# Mutations in a minibinder against a PRC-barrel domain-containing protein

Target, a PRC-barrel domain-containing protein from Sphingomonadaceae: MNRALFALACSAVLITGCNRADSPSDIAEDKVERDAEAAAAAAGPTPAALGLTEVQLLEADLVGGNGVELGDVKSLVRGADGSVSQLLIEIEDSHPDKFVHVPVAGLQVVRKGNDTDLSTTMTKEQLNALPAVDLTKTQGASGT

Starting minibinder: SRELNLLMIEISRMLLDIVKDDKSPLAIRLKIVLRRMLRKAERGEKVTLEDIIGLARAVRQVKDAYYDENPDKIKEIEQIMKELRKKWLHANQ

Co-folded model of the target and the binder:
């Protein structure tokens, strides 16, 4: 009812609105996507895992045995030796968004039309049972 | 290329349609960002990595705020966003 309160809220919104749009989770997801795509571009045609380049891995969907999409590759996770050992997967249709690590070992490269995807024997229920990855903890949430 | 710009336009218009009648501060900010992206794509400007990241962030923000009222449309937008990202990666090899 009070229009004077709206005027005060507008001033506060101008100051805090710029900062509120950049939540830690948005910053972390942007950084993951930016770093993964920049690294893939720099790696070029060099195979990274499963005989695929980093671009091919980032373009791939994770699919089940019947070809149903289970998730998307968001980034590549490297072991201590620098090799790609796991994939960061966003689970298909998750709300809120859920990310999990899936080992590259055991995945099979499959064709889907002109695309190349990654097949797993895991069910969606098994993927959902994996530990959730908190991107704000793994990608520099402390780096303000 | 022209195909990337058309996908940028499509996603931006679909997101704007979801938020068009909402007067909240988030919706106002989203409309500003999305109209800027739409104009840039309509002019045929080169689609950069920062454009892909910015549009993906807009998709996430719309999903977070409007998913319960628009689940099927948001799923459709996410599929088109995946297509855009894949085509951008392919074109920038």
């Amino acid at each position: 009812m009070n229009r004077a309160l709206f005027a005060l809220a507008c001033s506060a919104v101008l100051i805090t609105g710029c900062n509120r749009a950049d939540s830690p989770s948005d910053i972390a997801e942007d950084k993951v996507e930016r770093d993964a795509e920049a690294a893939a571009a720099a790696a070029g045609p060099t195979p990274a895992a499963l005989g695929l380049t980093e671009v091919q891995l980032l373009e791939a969907d994770l699919v089940g045995g019947n070809g149903v999409e289970l998730g998307d590759v968001k980034s590549l996770v490297r072991g201590a030796d620098g090799s790609v050992s796991q994939l960061l997967i966003e689970i298909e249709d998750s709300h809120p968004d859920k990310f999990v690590h899936v080992p590259v070992a055991g995945l099979q490269v499959v064709r889907k039309g002109n695309d190349t995807d990654l097949s797993t024997t895991m069910t969606k229920e098994q993927l959902n049972a994996l530990p959730a990855v908190d991107l704000t903890k793994t990608q520099g949430a402390s780096g303000t | 290329s022209r195909e990337l710009n058309l996908l940028m336009i499509e996603i931006s218009r679909m997101l704007l349609d979801i938020v068009k009648d909402d007067k909240s501060p988030l919706a106002i900010r989203l409309k500003i960002v999305l109209r800027r992206m739409l104009r840039k794509a309509e002019r045929g400007e080169k689609v950069t990595l920062e454009d892909i990241i910015g549009l993906a962030r807009a998709v996430r923000q719309v999903k977070d705020a409007y998913y319960d009222e628009n689940p099927d449309k948001i799923k459709e937008i996410e599929q088109i966003m995946k297509e855009l990202r894949k085509k951008w990666l392919h074109a920038n090899q």

All structures and outcomes were computed rather than measured, with each effect judged by comparing predicted interfaces.

1. The starting binder received alanine in place of Ile52 (helix 3), and glutamine in place of Arg85 and leucine in place of Lys86 (helix 4). Ile52 had grazed target Glu37. Arg85 had paired with Glu37 and hydrogen-bonded to the target backbone at Leu58 and Val73, while Lys86 had engaged target Glu59 and Asp61. Predicted binding deteriorated sharply, and the starting design remained the parent. No reliable pose emerged. Removing positive charge from beside an acidic surface may have contributed.

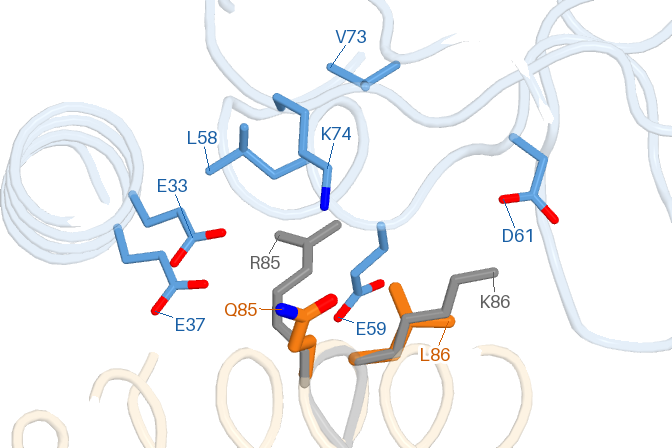
Gln85 and Leu86 laid onto the parent's pose near target Glu37, Glu59 and Asp61, with old side chains gray, new ones orange and target residues blue. Each close-up shows one of several predicted models, with close polar atoms joined by dashes; some don't hold up in repeat predictions, and the text doesn't count them.

2. Lysine was put in place of Glu78, a helix 4 residue that had sat close to the like charges of target Glu90 and Asp97. The variant was predicted to hold the target more tightly and became the parent. Lys78 formed a salt bridge with Glu90, so the gain probably came from turning repulsion into attraction.

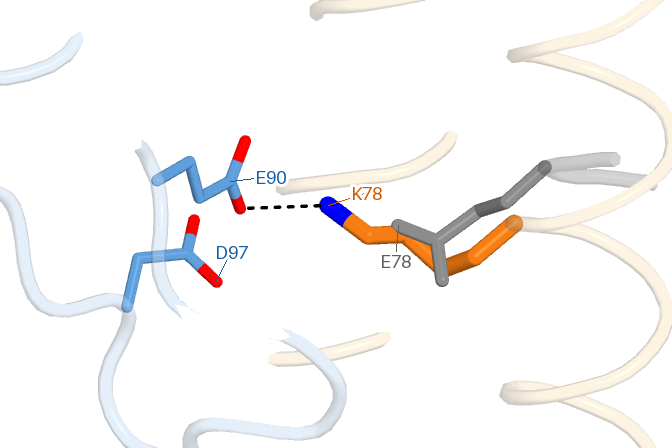
Lysine in place of Glu78, with target Glu90 and Asp97.

3. Tyrosine was put in place of Lys63 in helix 3. The lysine had paired with target Asp97, hydrogen-bonded to the backbone of Ser94 and packed against His95. The modelled complex was much less stable, and the parent was kept. Tyr63 retained only the His95 packing, while binder Asp64 now lay near target Asp97. A neutral ring evidently could not do the work of a positive amine beside this acidic loop.

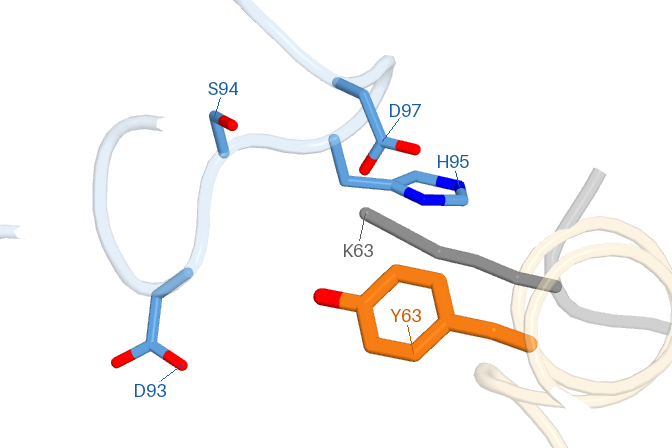
Tyrosine in place of Lys63, with target Ser94, His95 and Asp97.

4. Phenylalanine was introduced in place of Leu49 (helix 3) and of Leu89 and His90 (helix 4). Both leucines had rested on target Glu37, Leu89 also met Leu58 and Glu59, and His90 had hydrogen-bonded to Glu59. This variant was a stronger predicted binder and became the parent. Phe49 extended its reach to target Glu33, Phe89 added Val55, and Phe90 lay against Asn114. The larger rings plausibly covered more surface, although their shares of the gain could not be separated.

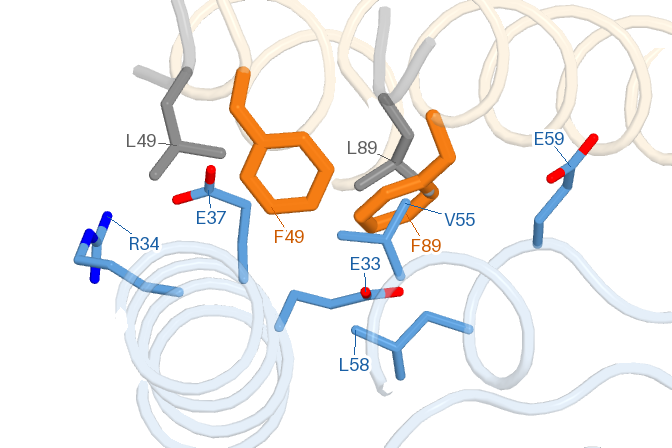
Phenylalanine in place of Leu49 and Leu89, with target Glu33, Glu37, Val55, Leu58 and Glu59.

5. The next variant had leucine in place of Phe49, glutamate in place of Lys78 and arginine in place of Phe89. Phe49 had covered target Glu33 and Glu37, Lys78 had paired with Glu90, and Phe89 had packed against Glu37, Val55, Leu58 and Glu59. In the prediction it roughly matched the parent, which was retained. Leu49 lost Glu33 and Glu78 again faced like charges, but Arg89 made salt bridges to Glu37 and Glu59. These gains and losses may have cancelled.

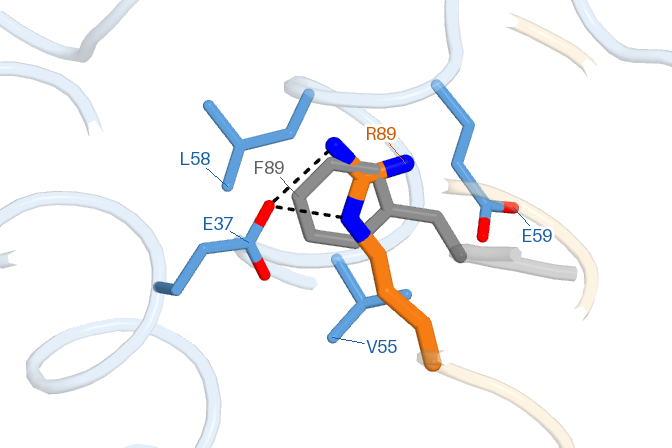
Arginine in place of Phe89, with target Glu37, Val55, Leu58 and Glu59.

6. Alanine in place of Glu50 and glutamate in place of Tyr67, both in helix 3, were combined with arginine in place of Lys78. The old residues had respectively paired with target Arg34, packed against His95 and paired with Glu90. The computed change was a large decrease in binding, so the parent stood. The variant could not be placed with confidence. Since Arg78 preserved the charge, the lost Arg34 partner and the new acid near an acidic loop were the likelier causes.

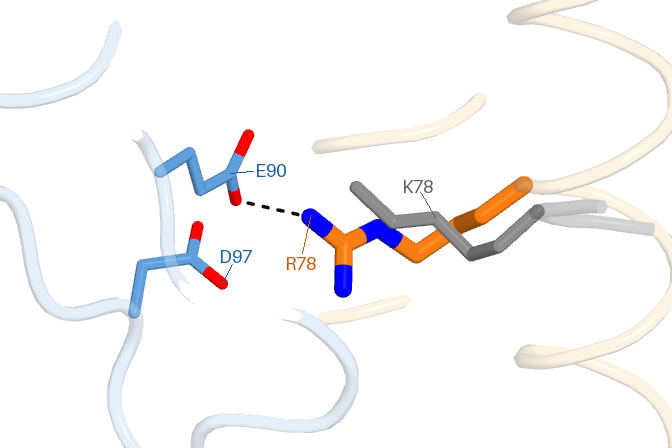
Arginine in place of Lys78, with target Glu90 and Asp97.

7. Histidine was put in place of Arg29 (helix 2) and Arg60 (helix 3), and arginine in place of Lys86. Arg29 had only brushed target Asn19, whereas Arg60 had formed salt bridges with Asp26, Glu29 and Asp30. Lys86 had met target Glu59, Asp61 and Asp117. Modelled binding fell far below that of the parent, which was kept. No dependable pose was found. Position 60 was the natural suspect, because a shorter, mostly neutral histidine is poorly suited to a cluster of carboxylates.

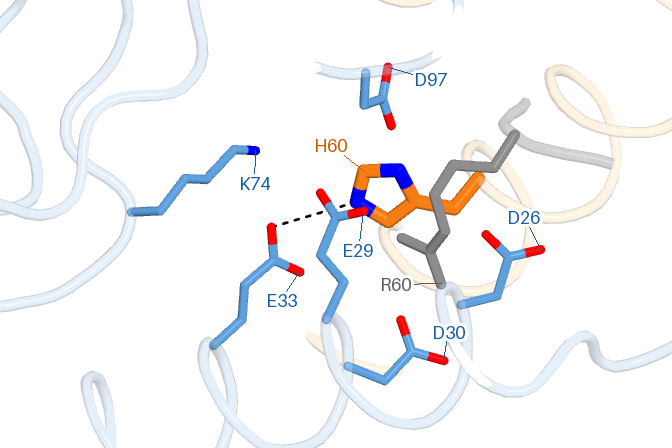
Histidine in place of Arg60, with target Asp26, Glu29, Asp30 and Glu33.

8. Arginine was put in place of Lys75, a helix 4 residue in slight contact with target Asp93. The binder was expected to grip about as tightly as the parent, and the mutation was not carried forward. Arg75 packed against Asp93. With the charge unchanged, the extra contact apparently mattered little.

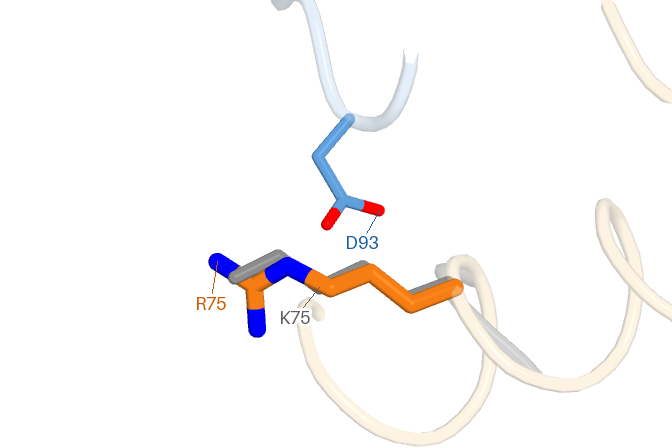
Arginine in place of Lys75, with target Asp93.

9. Leucine in place of Phe49 was tested alone, at a position where the ring had lain across target Glu33 and Glu37. The predicted complex was far less stable, and the parent stayed. Leu49 scarcely reached Glu37. Binder Arg85 also lost its hydrogen bond to the backbone of target Val73, and Lys86 its salt bridge to Asp117. The ring's packing thus seemed important in this parent, although variant 5 had tolerated leucine alongside other mutations.

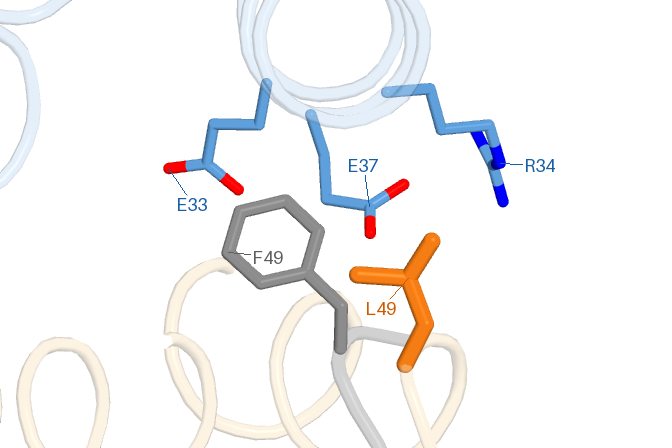
Leucine in place of Phe49, with target Glu33, Arg34 and Glu37.

10. Histidine was put in place of Tyr67, which had packed against target His95. The variant was predicted to be about as effective a binder as the parent and was not adopted. His67 kept the same contact, suggesting that a smaller ring sufficed there.

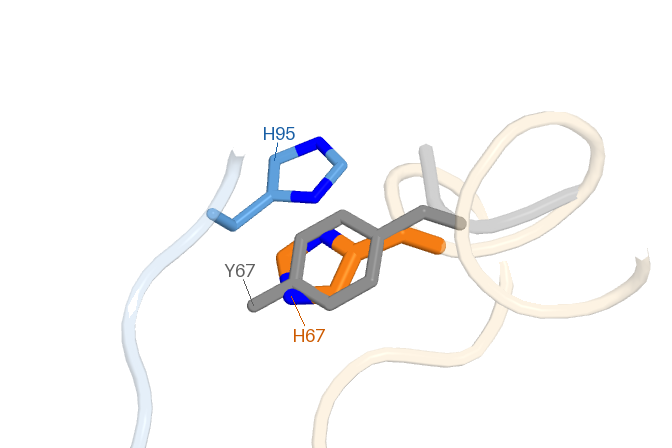
Histidine in place of Tyr67, with target His95.

11. Lysine in place of both Ile53 and Arg57 in helix 3 was combined with tryptophan in place of Arg85. Ile53 had nestled against target Asp30, Glu33 and Arg34. Arg57 had paired with Asp30 and touched Ala21 and Asp26, while Arg85 had paired with Glu33 and bonded to the target backbone. The variant greatly underperformed the parent in the prediction and was dropped. Its pose was uncertain, but a positive charge beside target Arg34 or a bulky ring at position 85 could have disturbed the fit.

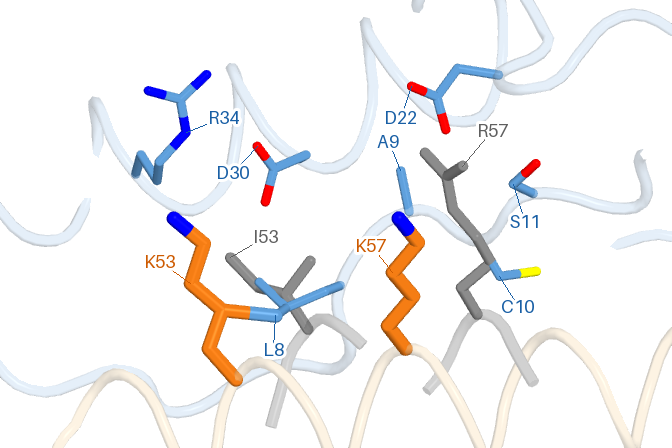
Lysine in place of Ile53 and Arg57, with target residues including Asp22, Asp30 and Arg34.

12. Leucine in place of Phe49 and arginine in place of Phe89 were joined by phenylalanine in place of Gln79 (helix 4). The old rings had packed around target Glu37, with Phe89 extending to Val55, Leu58 and Glu59, and Gln79 had hydrogen-bonded to Glu92. Computed binding increased, and the variant became the parent with all three mutations. Arg89 paired with Glu37 and Glu59, Leu49 rested on Glu37, and Phe79 made no consistent target contact. Binder Lys63 and Lys75 gained salt bridges to target Glu90 and Asp93. Arg89 may have compensated for the smaller Leu49, as in variant 5, this time with Lys78 intact. The contacts did not reveal a role for Phe79.

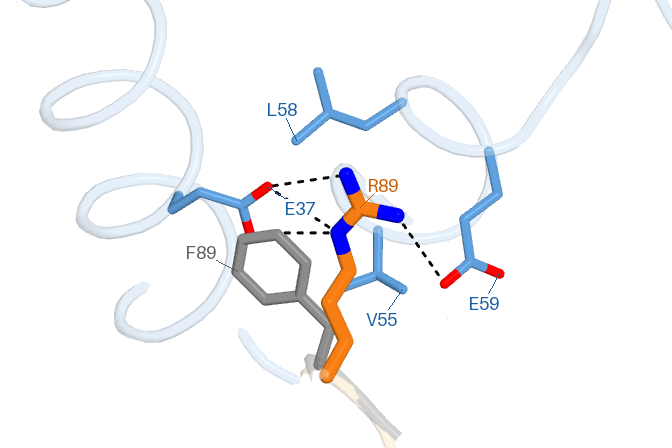
Arginine in place of Phe89, with the old binder laid onto the new pose beside target Glu37, Val55, Leu58 and Glu59.

13. This variant carried glutamine in place of Asp68 (helix 3), methionine in place of Arg85 and histidine in place of Arg89. Asp68 had grazed target His95. Arg85 had paired with Glu33, though near the like charge of target Lys74, and Arg89 with Glu37 and Glu59. Predicted binding worsened greatly, leaving the parent in place. Gln68 still grazed His95, Met85 packed against Glu37, and His89 hydrogen-bonded to Glu37 and Glu59. These neutral contacts were probably weak substitutes for the salt bridges.

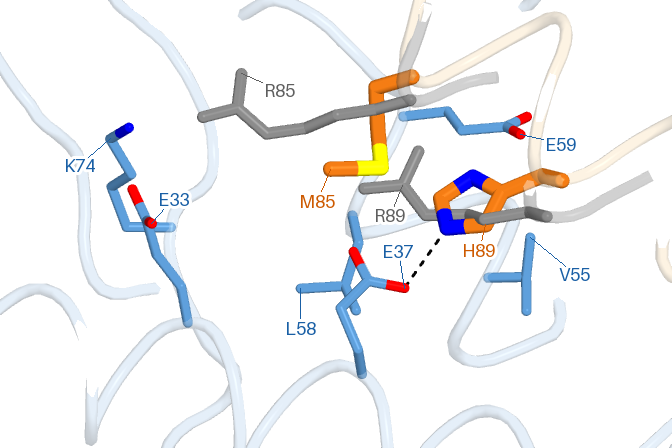
Methionine in place of Arg85 and histidine in place of Arg89, with target Glu33, Glu37, Glu59 and Lys74.

14. The binder received valine in place of Ile53, leucine in place of Arg85 and isoleucine in place of Lys86. Ile53 had contacted target Asp30, Glu33 and Arg34, Arg85 had paired with Glu33, and Lys86 had paired with Asp115 and packed against Glu59. The modelled hold was much looser than the parent's, and the variant was discarded. Val53 reached only Asp30, Leu85 hardly met Glu37, and Ile86 kept just the Glu59 packing. Reduced packing and lost charge pairing may both have counted.

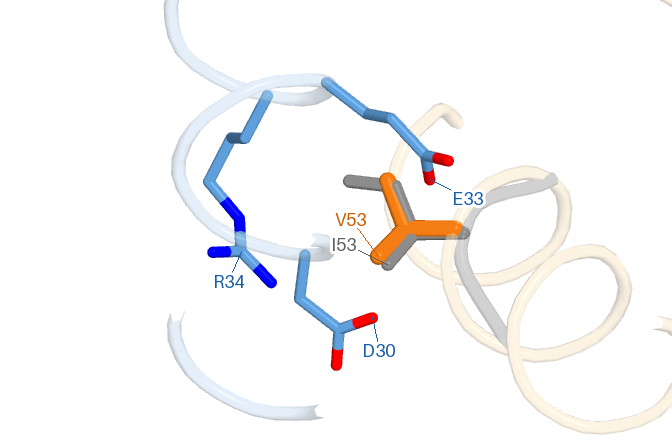
Valine in place of Ile53, with target Asp30, Glu33 and Arg34.

15. Tryptophan in place of Glu50, leucine in place of Asp64 (helix 3) and asparagine in place of Arg89 were tested together. Glu50 had paired with target Arg34, Asp64 had sat near the like-charged Asp97, and Arg89 had linked Glu37 and Glu59. The complex was expected to be much less stable, so the parent was retained. No trustworthy pose resulted. Any relief of repulsion at position 64 was presumably outweighed by the lost salt bridges or the bulk of tryptophan.

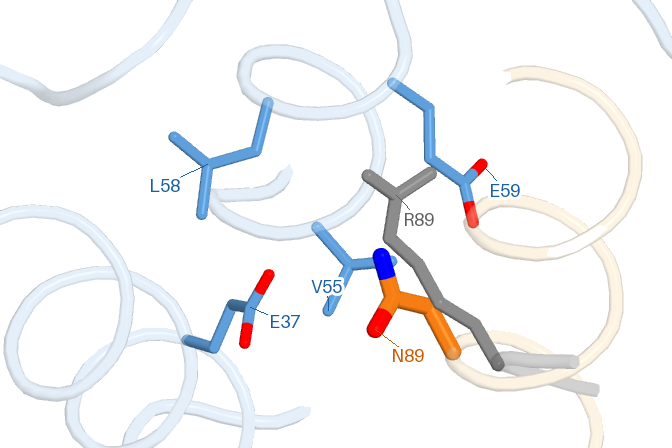
Asparagine in place of Arg89, with target Glu37, Val55, Leu58 and Glu59.

16. Helix 3 received methionine in place of Ile53, glutamate in place of Arg60 and histidine in place of Tyr67. Ile53 had packed against target Asp30, Glu33 and Arg34, Arg60 had paired with Asp26, Glu29 and Asp30, and Tyr67 had touched His95. The variant was a far weaker predicted binder and was set aside, with its pose unresolved. His67 had been tolerated alone, and an acid facing the target's acidic cluster at position 60 seemed the likeliest cause, although Met53 could have contributed.

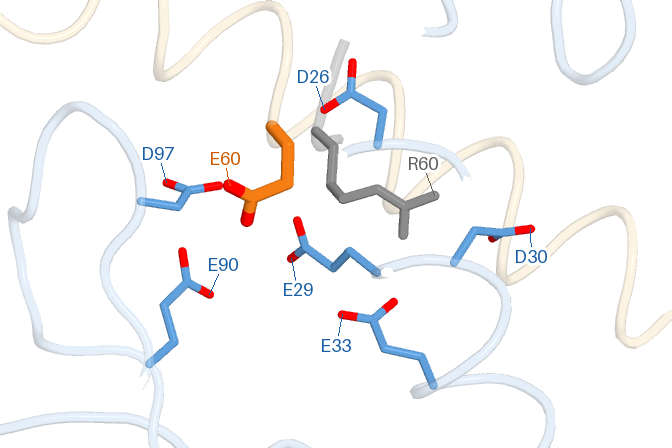
Glutamate in place of Arg60, with target Asp26, Glu29, Asp30 and Glu33.

17. Asparagine in place of Lys63 was combined with arginine in place of Tyr67 and isoleucine in place of Arg85. Lys63 had engaged target Glu90, Asp97 and the Ser94 backbone, Tyr67 had met His95, and Arg85 had paired with Glu33. Predicted performance fell well short of the parent, which stayed. The variant had no convincing pose. Losing Lys63 had been costly in variant 3 and may have been so again.

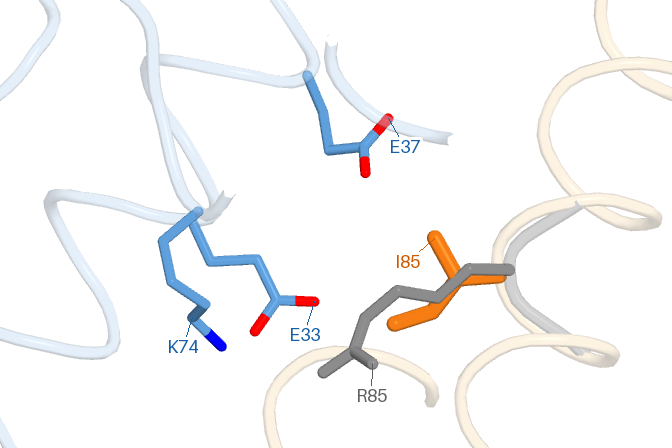
Isoleucine in place of Arg85, laid onto the parent's pose with target Glu33, Glu37 and Lys74.

18. The mutations were lysine in place of Ala56 (helix 3), histidine in place of Tyr67 and asparagine in place of Arg85. Ala56 had brushed target Glu33, Tyr67 had packed against His95, and Arg85 had paired with Glu33 near Lys74. Computed binding showed essentially no change, and the parent was kept. Lys56 packed against Glu33 near Lys74, Asn85 hydrogen-bonded to target Glu37, and His67 lost steady contact. Arg85 was therefore replaceable here, perhaps because Lys56 supplied a similar charge while position 85 stayed polar.

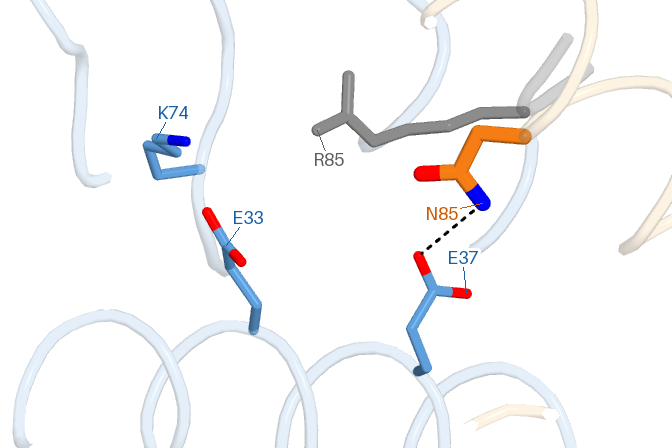
Asparagine in place of Arg85, with target Glu33, Glu37 and Lys74.

19. Methionine in place of Ile53 was combined with valine in place of Arg57 and threonine in place of Asp64. Ile53 had packed against target Asp30, Glu33 and Arg34, Arg57 had paired with Asp22 and Asp30, and Asp64 had lain near Asp97. Predicted binding declined steeply, and the parent was retained. Met53 shifted from Asp30 toward target Glu37, Val57 merely packed against Asp30, and Thr64 grazed His95. The loss of Arg57's salt bridges was a plausible cause, though it was not isolated.

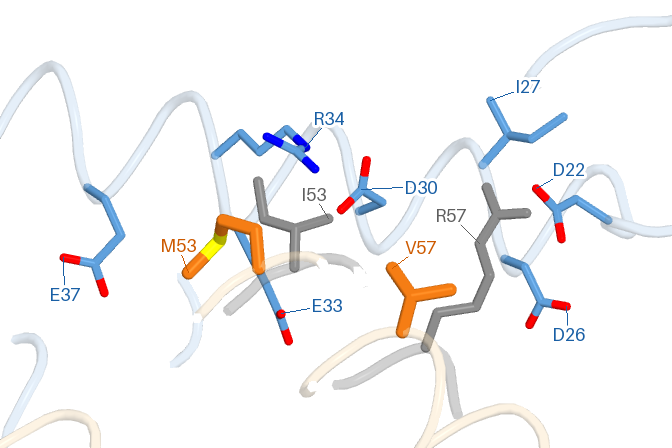
Methionine in place of Ile53 and valine in place of Arg57, with target Asp22, Asp30, Glu33, Arg34 and Glu37.

The best design was variant 12, which had a confidently modelled interface and was predicted to bind far better than the starting binder. It carried lysine in place of Glu78, phenylalanine in place of Gln79, arginine in place of Leu89 and phenylalanine in place of His90, with position 49 back at leucine.

Final minibinder: SRELNLLMIEISRMLLDIVKDDKSPLAIRLKIVLRRMLRKAERGEKVTLEDIIGLARAVRQVKDAYYDENPDKIKEIKFIMKELRKKWRFANQ

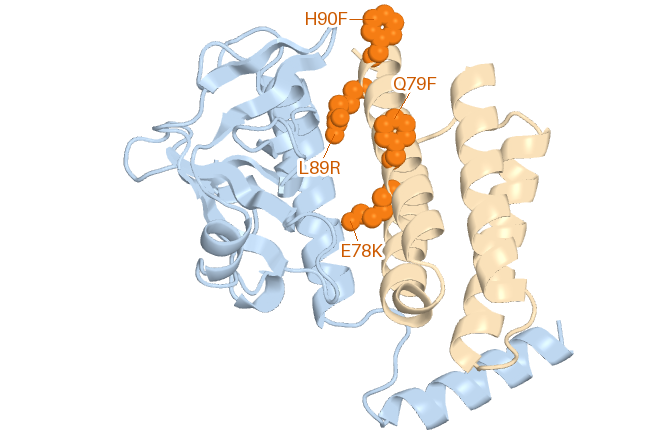
The final complex, with the target pale blue, the binder pale orange and side chains that differ from the start as orange spheres.

Against this acidic target, the predictions favored long, positive side chains along binder helices 3 and 4. Single mutations supported Lys63, beside target Glu90 and Asp97, and Lys78, beside Glu90. Combined mutations pointed less directly to Arg57 and Arg60 at the target's Asp22 to Asp30 stretch, Lys86 near Glu59 and Asp115, and Arg89 between Glu37 and Glu59. Binder Lys82, never varied, paired with target Asp61, Glu69 and Asp72.

The predictions also favored keeping the binder's acidic Glu50 opposite target Arg34, the compact hydrophobic Ile53 beside it, and a polar residue at position 85. Position 49 preferred phenylalanine when position 89 was also phenylalanine, but accepted leucine in variants with Arg89. Position 67 tolerated tyrosine or histidine, and position 75 lysine or arginine. The changes to avoid were acids facing the target's carboxylates, as at positions 60 and 78, and neutral replacements for salt-bridging residues without a compensating charge or packing contact nearby.